# Substitutions in a minibinder against a SnoaL-like domain

The target is a SnoaL-like domain-containing protein from the Terrabacteria group.

Target sequence: MQEMTELKTVMTGFYDALSSGDEAFMDALICRHAGVLGIGTDPDEWWEGHATLRSKMKTQMAEMGGSVRIVGSDPRAYAEGSVGWVADRPRFRLDDGTESPIRLTATFHKEQDAWKLVQFHVSVGVPNEELIGKELTV

Starting binder sequence: MAKKLTREEAKKLVSEIAKENGYDLKVSDFSFELIFKFRNKKTGGYAYLIFQIRYEDGKRVAYPVDLRQGSLSPKDYRMLVRQLAERGLVEQ

Computed backbone of the complex, before any changes:
Amino acid sequence: MQEMTELKTVMTGFYDALSSGDEAFMDALICRHAGVLGIGTDPDEWWEGHATLRSKMKTQMAEMGGSVRIVGSDPRAYAEGSVGWVADRPRFRLDDGTESPIRLTATFHKEQDAWKLVQFHVSVGVPNEELIGKELTV
Amino acid sequence: MAKKLTREEAKKLVSEIAKENGYDLKVSDFSFELIFKFRNKKTGGYAYLIFQIRYEDGKRVAYPVDLRQGSLSPKDYRMLVRQLAERGLVEQ
């Protein structure tokens, strides 16, 4: 496997599209295969397929616009053949500079000469001891 | 005394406060947070009120967890704090 700088640029583009409401960029980035999957932080956020994921990303853009941005944090990006993967700890950023980090992994498939988003998963870090004795949900 | 609010009750209550006090309000409804940005229409000054969404006894409950002055004048901020406190959303 090799380091893939192009995927770092793609991830920056993903964050910028979410922050700015660039629906065309997002629509073009999301792989058209039925196996496309987005996983959010909430148990209800399991989004299967291109149309669903595009619609949910449009909703996220609307929620973020004018108030919140997402900014990358030196993503790690690698590829093997036509498959690429990225990990990052991007931050939600408010206009006053307040930041809240999240954790992200994403996978890509290279179609023709472009990397397409196949899957992403985001989470919020929680200390393990805060989960003891609680019923977990997935 | 902080009230237990649903996500929708929090949106409604904060929207009423913003309207009554002459603020434009942007609501950012995320799965784990509600973020309210107040903007003074005349000055452009802003403040943020942040709620955390917690899962308690099978219900999602919105708790106010942070109020940030942003760029509001000290006078505007004190008045906003007072209005929010009257509704139990912050402590003075």

All structures and binding outcomes described here were computed, and none was measured.

## D29N/K37W/Y46F

D29N/K37W/Y46F was computed to be strongly unfavorable against the starting design, the first reference. The mutant could not be docked reliably. In the binder's strands, Lys37 had formed a salt bridge with target Asp95, and Tyr46 had hydrogen-bonded to that residue's backbone. Removing the charge and the hydroxyl plausibly undermined this attachment.

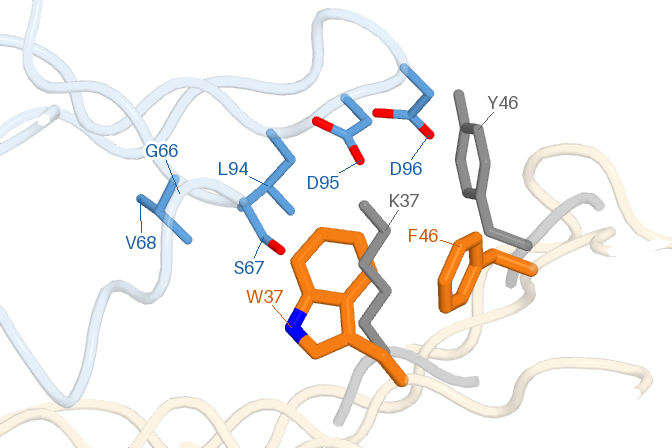
K37W and Y46F near target Ser67, Leu94 and Asp95, with old side chains gray, new ones orange and target residues blue. In every panel, a dashed line is a polar contact in that particular model; the discussion ignores those that don't recur across predictions.

## K26R/E33Q

Predicted affinity fell with K26R/E33Q. Binder Lys26 had hydrogen-bonded to the backbone of target Ala62, while Glu33 only grazed target Ser100. The mutant's pose was too uncertain to explain the decline.

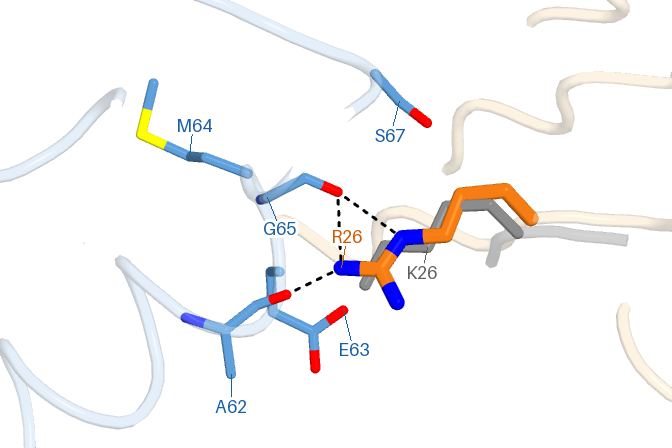
K26R near target Ala62, Glu63 and Ser67.

## Q52R/D66A/G70S

With Q52R/D66A/G70S, computed binding went up, and this mutant became the reference. None of the replaced residues had made steady target contact. The new loop residue Ser70 hydrogen-bonded to target Asp96, Arg52 brushed target Val124, and Ala66 made no lasting contact. A hydroxyl suits a carboxylate partner, but the gain cannot be assigned to serine alone.

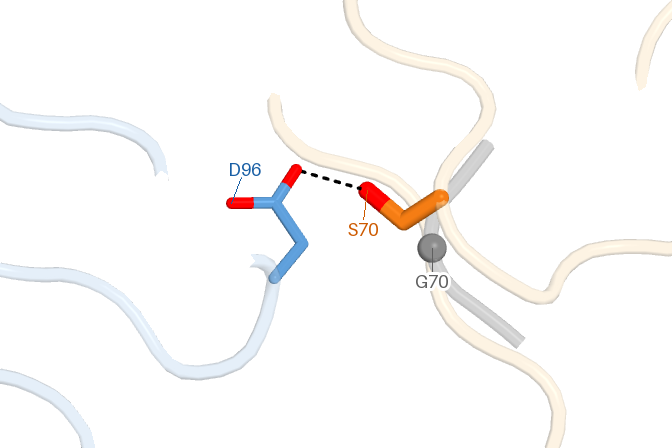
G70S beside target Asp96.

## M1H/R7K

M1H/R7K was computed to be favorable and was carried forward. Neither position, at the binder's N-terminus and in its first helix, steadily touched the target before or after, so contacts do not explain the gain.

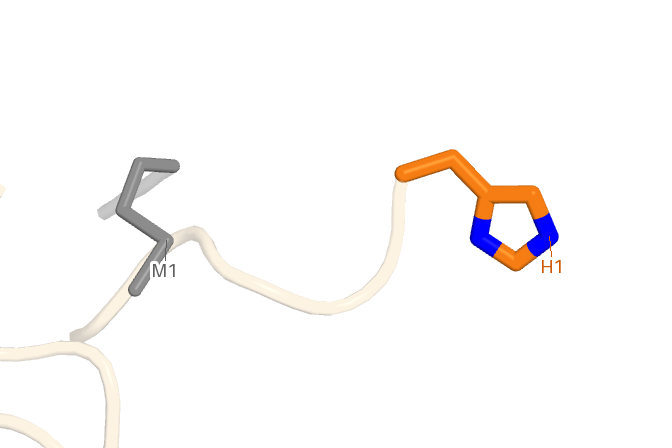
M1H, with the old binder laid onto the new pose and no target residue close enough to draw.

## F32Y/K37R/R60K

Predicted affinity fell sharply for F32Y/K37R/R60K, leaving the reference unchanged. Binder Tyr32 retained phenylalanine's contacts with target Phe92, Ile102 and Val124, and Arg37 still paired with target Asp95. However, binder Arg60 had bridged target Asp42 and Asp44, whereas lysine reached only Asp42. Arginine's broader charged group may suit this acidic loop better.

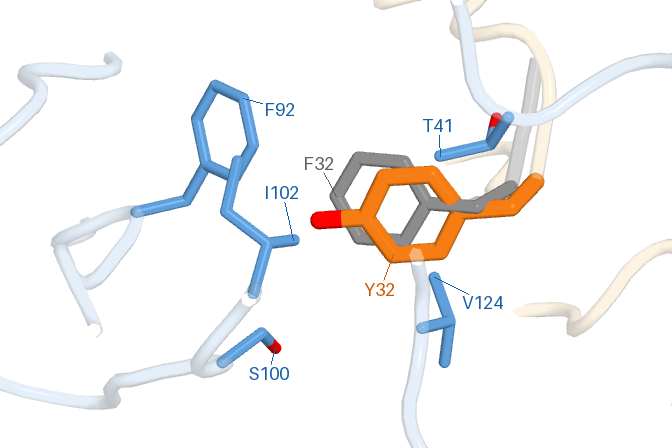
F32Y among target Phe92, Ile102 and Val124.

## V27T/F30D

V27T/F30D sent computed binding far down, and no dependable pose emerged. Binder Val27 had scarcely met the target, but Phe30 had nestled against target Glu63, Met64, Val68 and Phe92. A carboxylate would probably be costly in this largely hydrophobic site, especially beside a glutamate.

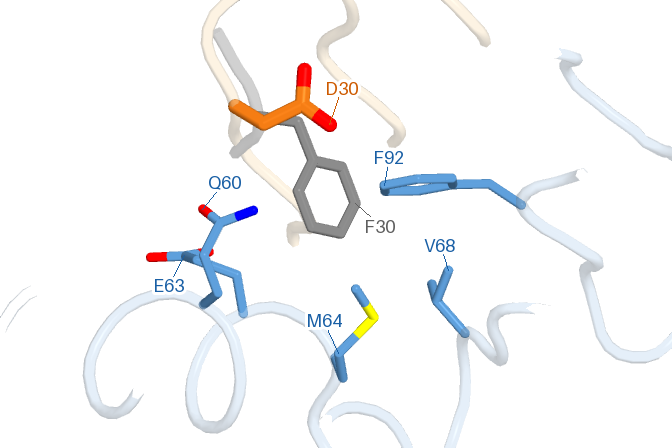
F30D near target Glu63, Met64, Val68 and Phe92, with the mutant laid onto the earlier pose.

## K26V/Y48L/R54E

K26V/Y48L/R54E was computed to be highly unfavorable, and its placement was uncertain. Binder Lys26 had touched target Gly65. Binder Tyr48 had rested on target Leu94 and Asp96 and hydrogen-bonded to the Asp95 backbone, a bond leucine's side chain cannot make. R54E also reversed a charge paired with target Glu130, possibly turning attraction into repulsion.

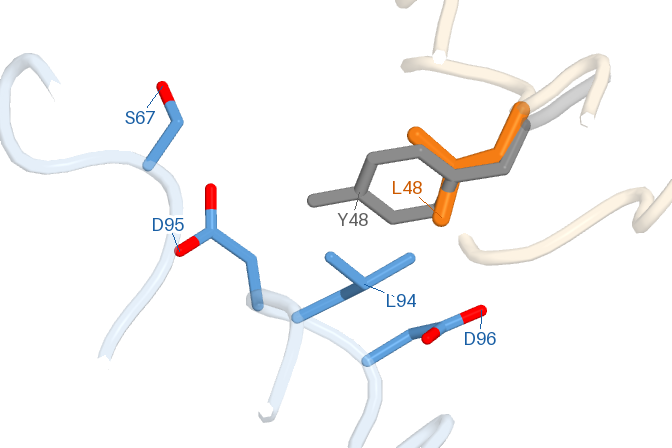
Y48L near target Leu94, Asp95 and Asp96.

## D29R/S31Y/I50V

Computed binding went down steeply with D29R/S31Y/I50V. Binder Arg29 kept a backbone hydrogen bond to target Glu63, and Val50 lost isoleucine's marginal contacts. Binder Ser31 had hydrogen-bonded to target Thr41 and Glu45, but tyrosine instead lay against Thr41, Ser100 and Ile102. Its bulk may have disturbed the loop, since neighboring Phe32 lost contact with target Phe92.

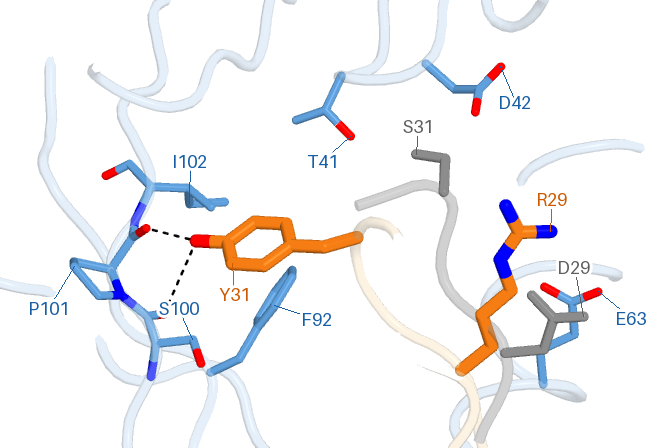
S31Y and D29R near target Thr41, Glu63, Ser100 and Ile102.

## E33S/I35L

A large fall in predicted affinity followed E33S/I35L. Both positions lie in the binder's second strand. Glu33 had hydrogen-bonded to target Ser100 in the reference, and the shorter serine did not. Ile35 had sat against target Leu94, whereas leucine only skimmed Leu94 and Val68, suggesting that shape mattered as well as hydrophobicity.

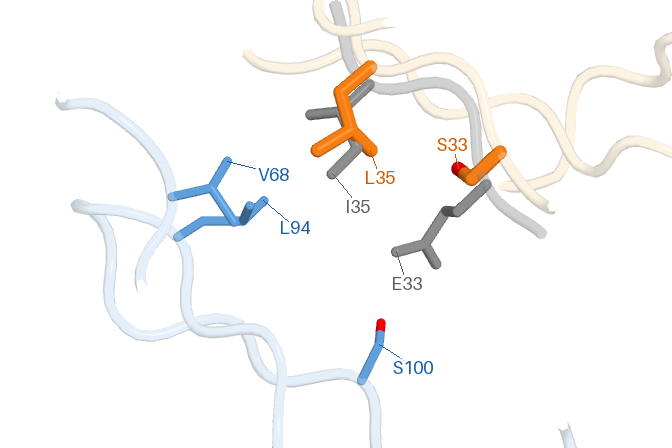
I35L and E33S near target Val68, Leu94 and Ser100.

## F32Y/I35F

F32Y/I35F was computed to be unfavorable. Binder Phe35 reached target Val68 as well as Leu94, but Tyr32 kept only Val124, losing target Phe92 and Ile102. Binder Tyr48 also lost its hydrogen bond to the target's Asp95 backbone. The added contact apparently did not offset these losses.

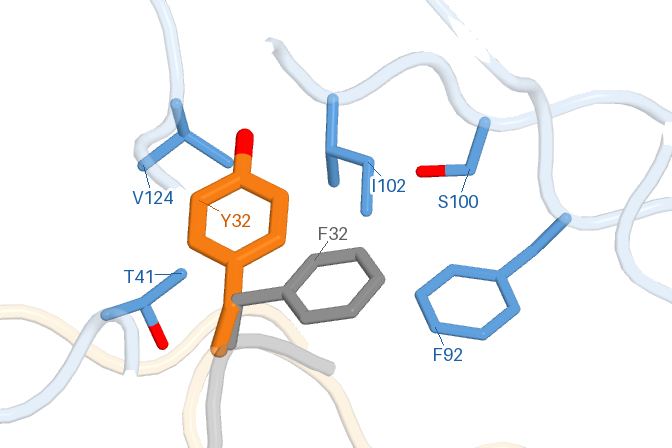
F32Y near target Phe92, Ile102 and Val124.

## E33R/S70V

For E33R/S70V, computed binding went down. Binder Arg33 preserved the hydrogen bond to target Ser100. Val70 still touched target Asp96 but lacked serine's hydroxyl, and binder Lys37 lost its salt bridge with target Asp95. Poorer polar pairing with this loop is a plausible cause.

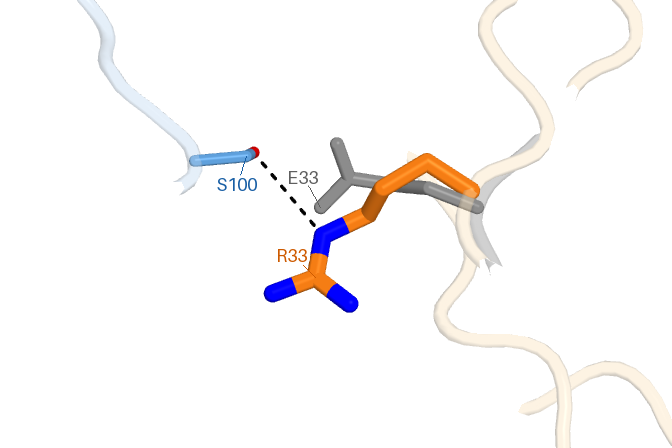
E33R beside target Ser100.

## F30A/Y55L

Predicted affinity fell when F30A/Y55L was introduced. Binder Ala30 retained only target Phe92 from phenylalanine's site. In the binder's third strand, Tyr55 had covered target Pro43 and Thr137, whereas leucine reached only Thr137. Both substitutions shrank side chains, probably leaving less surface buried.

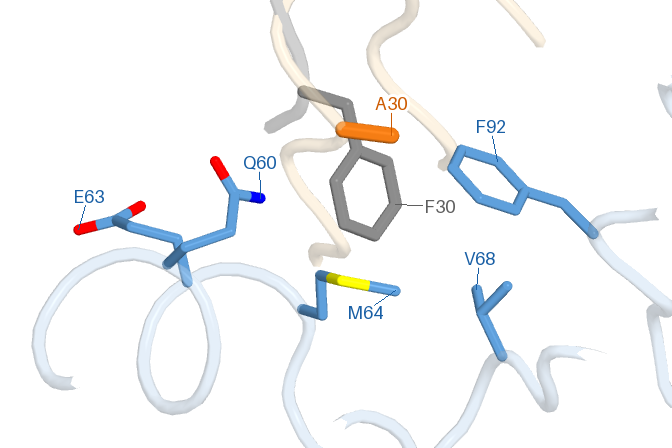
F30A near target Met64, Val68 and Phe92.

## F32Y/R68L

F32Y/R68L left computed binding about level, and the reference stayed. Binder Tyr32 touched target Thr41 and Val124. Leu68 leaned on target Thr98, giving up arginine's hydrogen bond there and its salt bridge with target Asp96. New hydrogen bonds from binder Lys26 and Lys37 to the target's backbone may have compensated. Tyrosine at position 32 was therefore tolerable in at least this combination.

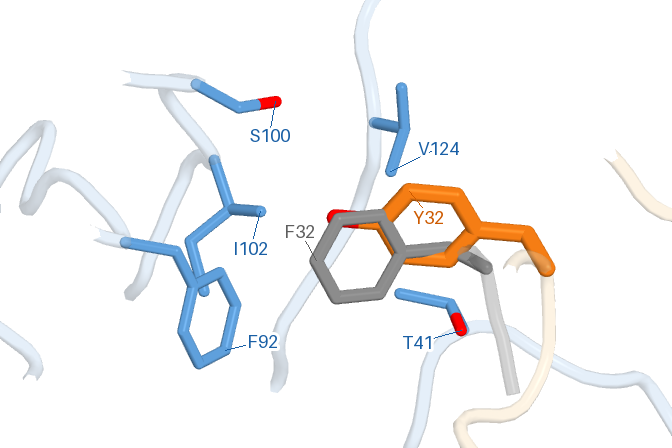
F32Y near target Thr41, Phe92 and Val124.

## I35L/Y55I

I35L/Y55I was computed to be very unfavorable. Binder Ile55 kept tyrosine's contacts with target Pro43 and Thr137, but Leu35 again made only glancing contact with target Val68 and Leu94. Binder Tyr48 lost its bond to the target's Asp95 backbone, and Arg68 its salt bridge with target Asp96. The same pattern in E33S/I35L casts suspicion on leucine, although it was never tested alone.

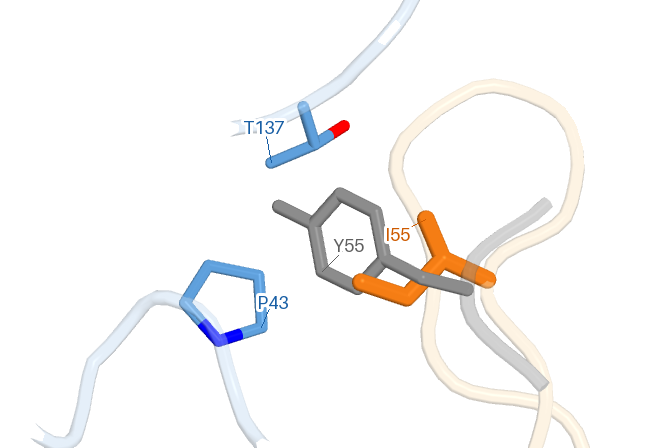
Y55I beside target Pro43 and Thr137.

## D29S/F30M

Predicted affinity held roughly steady with D29S/F30M, which was not adopted. Binder Met30 kept only target Phe92 from phenylalanine's site. Ser29 retained backbone bonding to target Glu63 and added hydrogen bonds to that residue and to target Gln60. These gains may have balanced the lost packing, or the aromatic ring may have been dispensable.

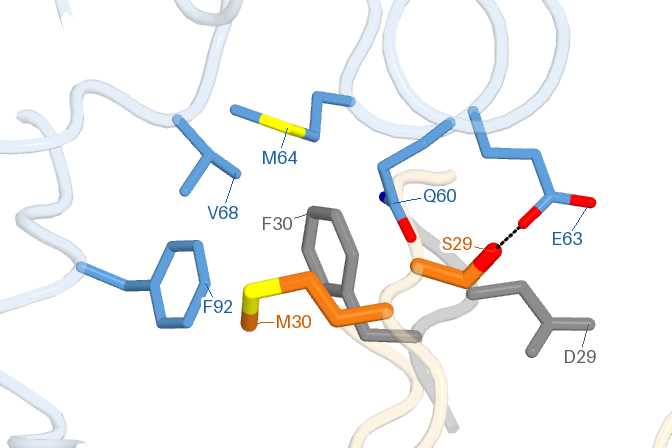
F30M and D29S near target Gln60, Glu63 and Phe92.

## F30L/Q83E

With F30L/Q83E, predicted affinity rose, giving a new reference. Position 83, in the binder's second helix, made no steady contact before or after. Leu30 touched only target Phe92, while binder Phe32 gained contact with target Ser100 and Lys26 regained its bond to the target's Ala62 backbone. Leucine may have let the loop settle better, but alanine and methionine also touched Phe92, so that contact alone does not explain the gain.

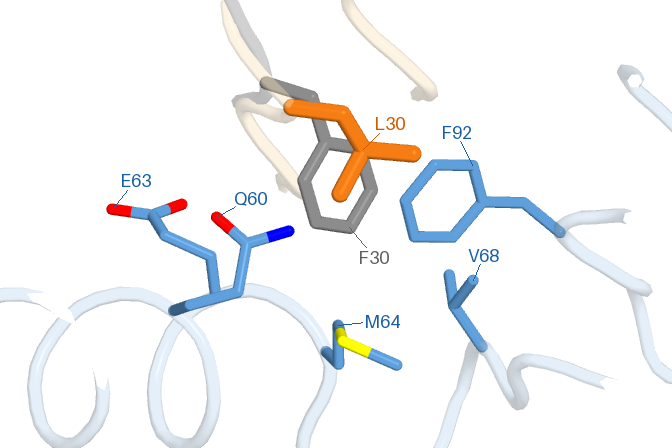
F30L near target Met64, Val68 and Phe92.

## D29Y/I35H

Computed binding went far down for D29Y/I35H. Binder Tyr29 kept backbone bonding to target Glu63, and His35 still touched target Leu94, though with a more polar side chain. Binder Lys26, Ser28 and Ser31 lost their hydrogen bonds to target Ala62, Glu63 and Glu45, respectively, suggesting that this stretch had shifted.

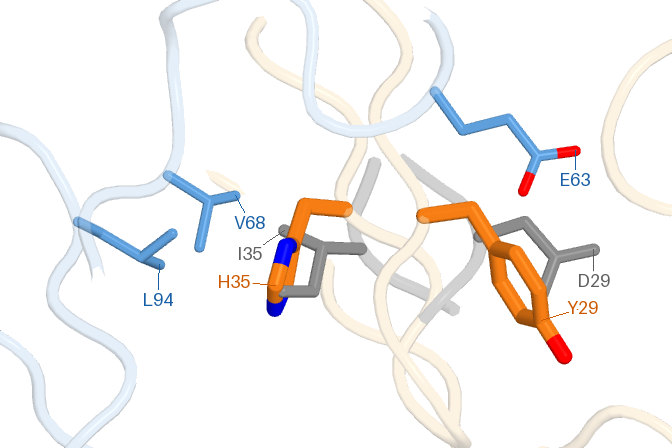
D29Y and I35H near target Glu63, Val68 and Leu94.

## The resulting design

The best design overall carried M1H/R7K/F30L/Q52R/D66A/G70S/Q83E. Its predicted affinity was far above that of the start, and its interface was modelled with confidence.

Final binder sequence: HAKKLTKEEAKKLVSEIAKENGYDLKVSDLSFELIFKFRNKKTGGYAYLIFRIRYEDGKRVAYPVALRQSSLSPKDYRMLVRELAERGLVEQ

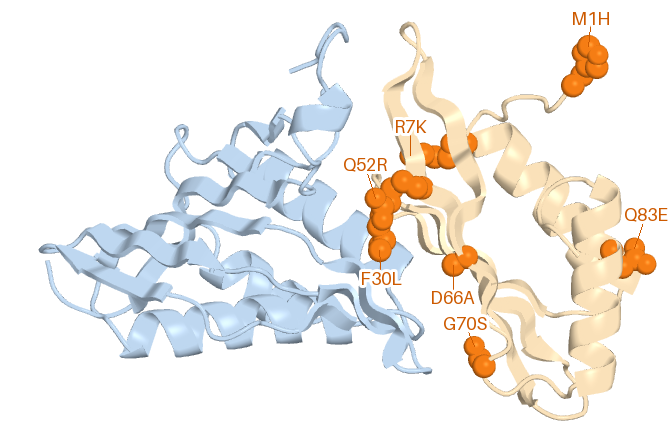
The final complex, with the target pale blue, the binder pale orange and side chains that differ from the start as orange spheres.

## What the target wants from a binder

The predictions favor a hydrophobic center: binder Leu30 against target Phe92, Phe32 against Phe92, Ile102 and Val124, and β-branched Ile35 against Leu94. At the edge, they favor binder Tyr55 on target Thr137.

Around this center, they favor polar partners for the target's acidic loops. Binder Lys37, Tyr46 and Tyr48 met target Asp95, Ser70 and the more replaceable Arg68 met Asp96, Arg60 bridged Asp42 and Asp44, and the small Ser31 bonded to Glu45. Binder Glu33 bonded to target Ser100, while Lys26, Ser28 and Asp29 held the helix at target Ala62 and Glu63.

They disfavor a charge at binder position 30, bulk at 31, leucine or histidine at 35, an acid at 54, and removing the polar groups facing target Asp95. Because substitutions were always tested together, each preference remains an inference.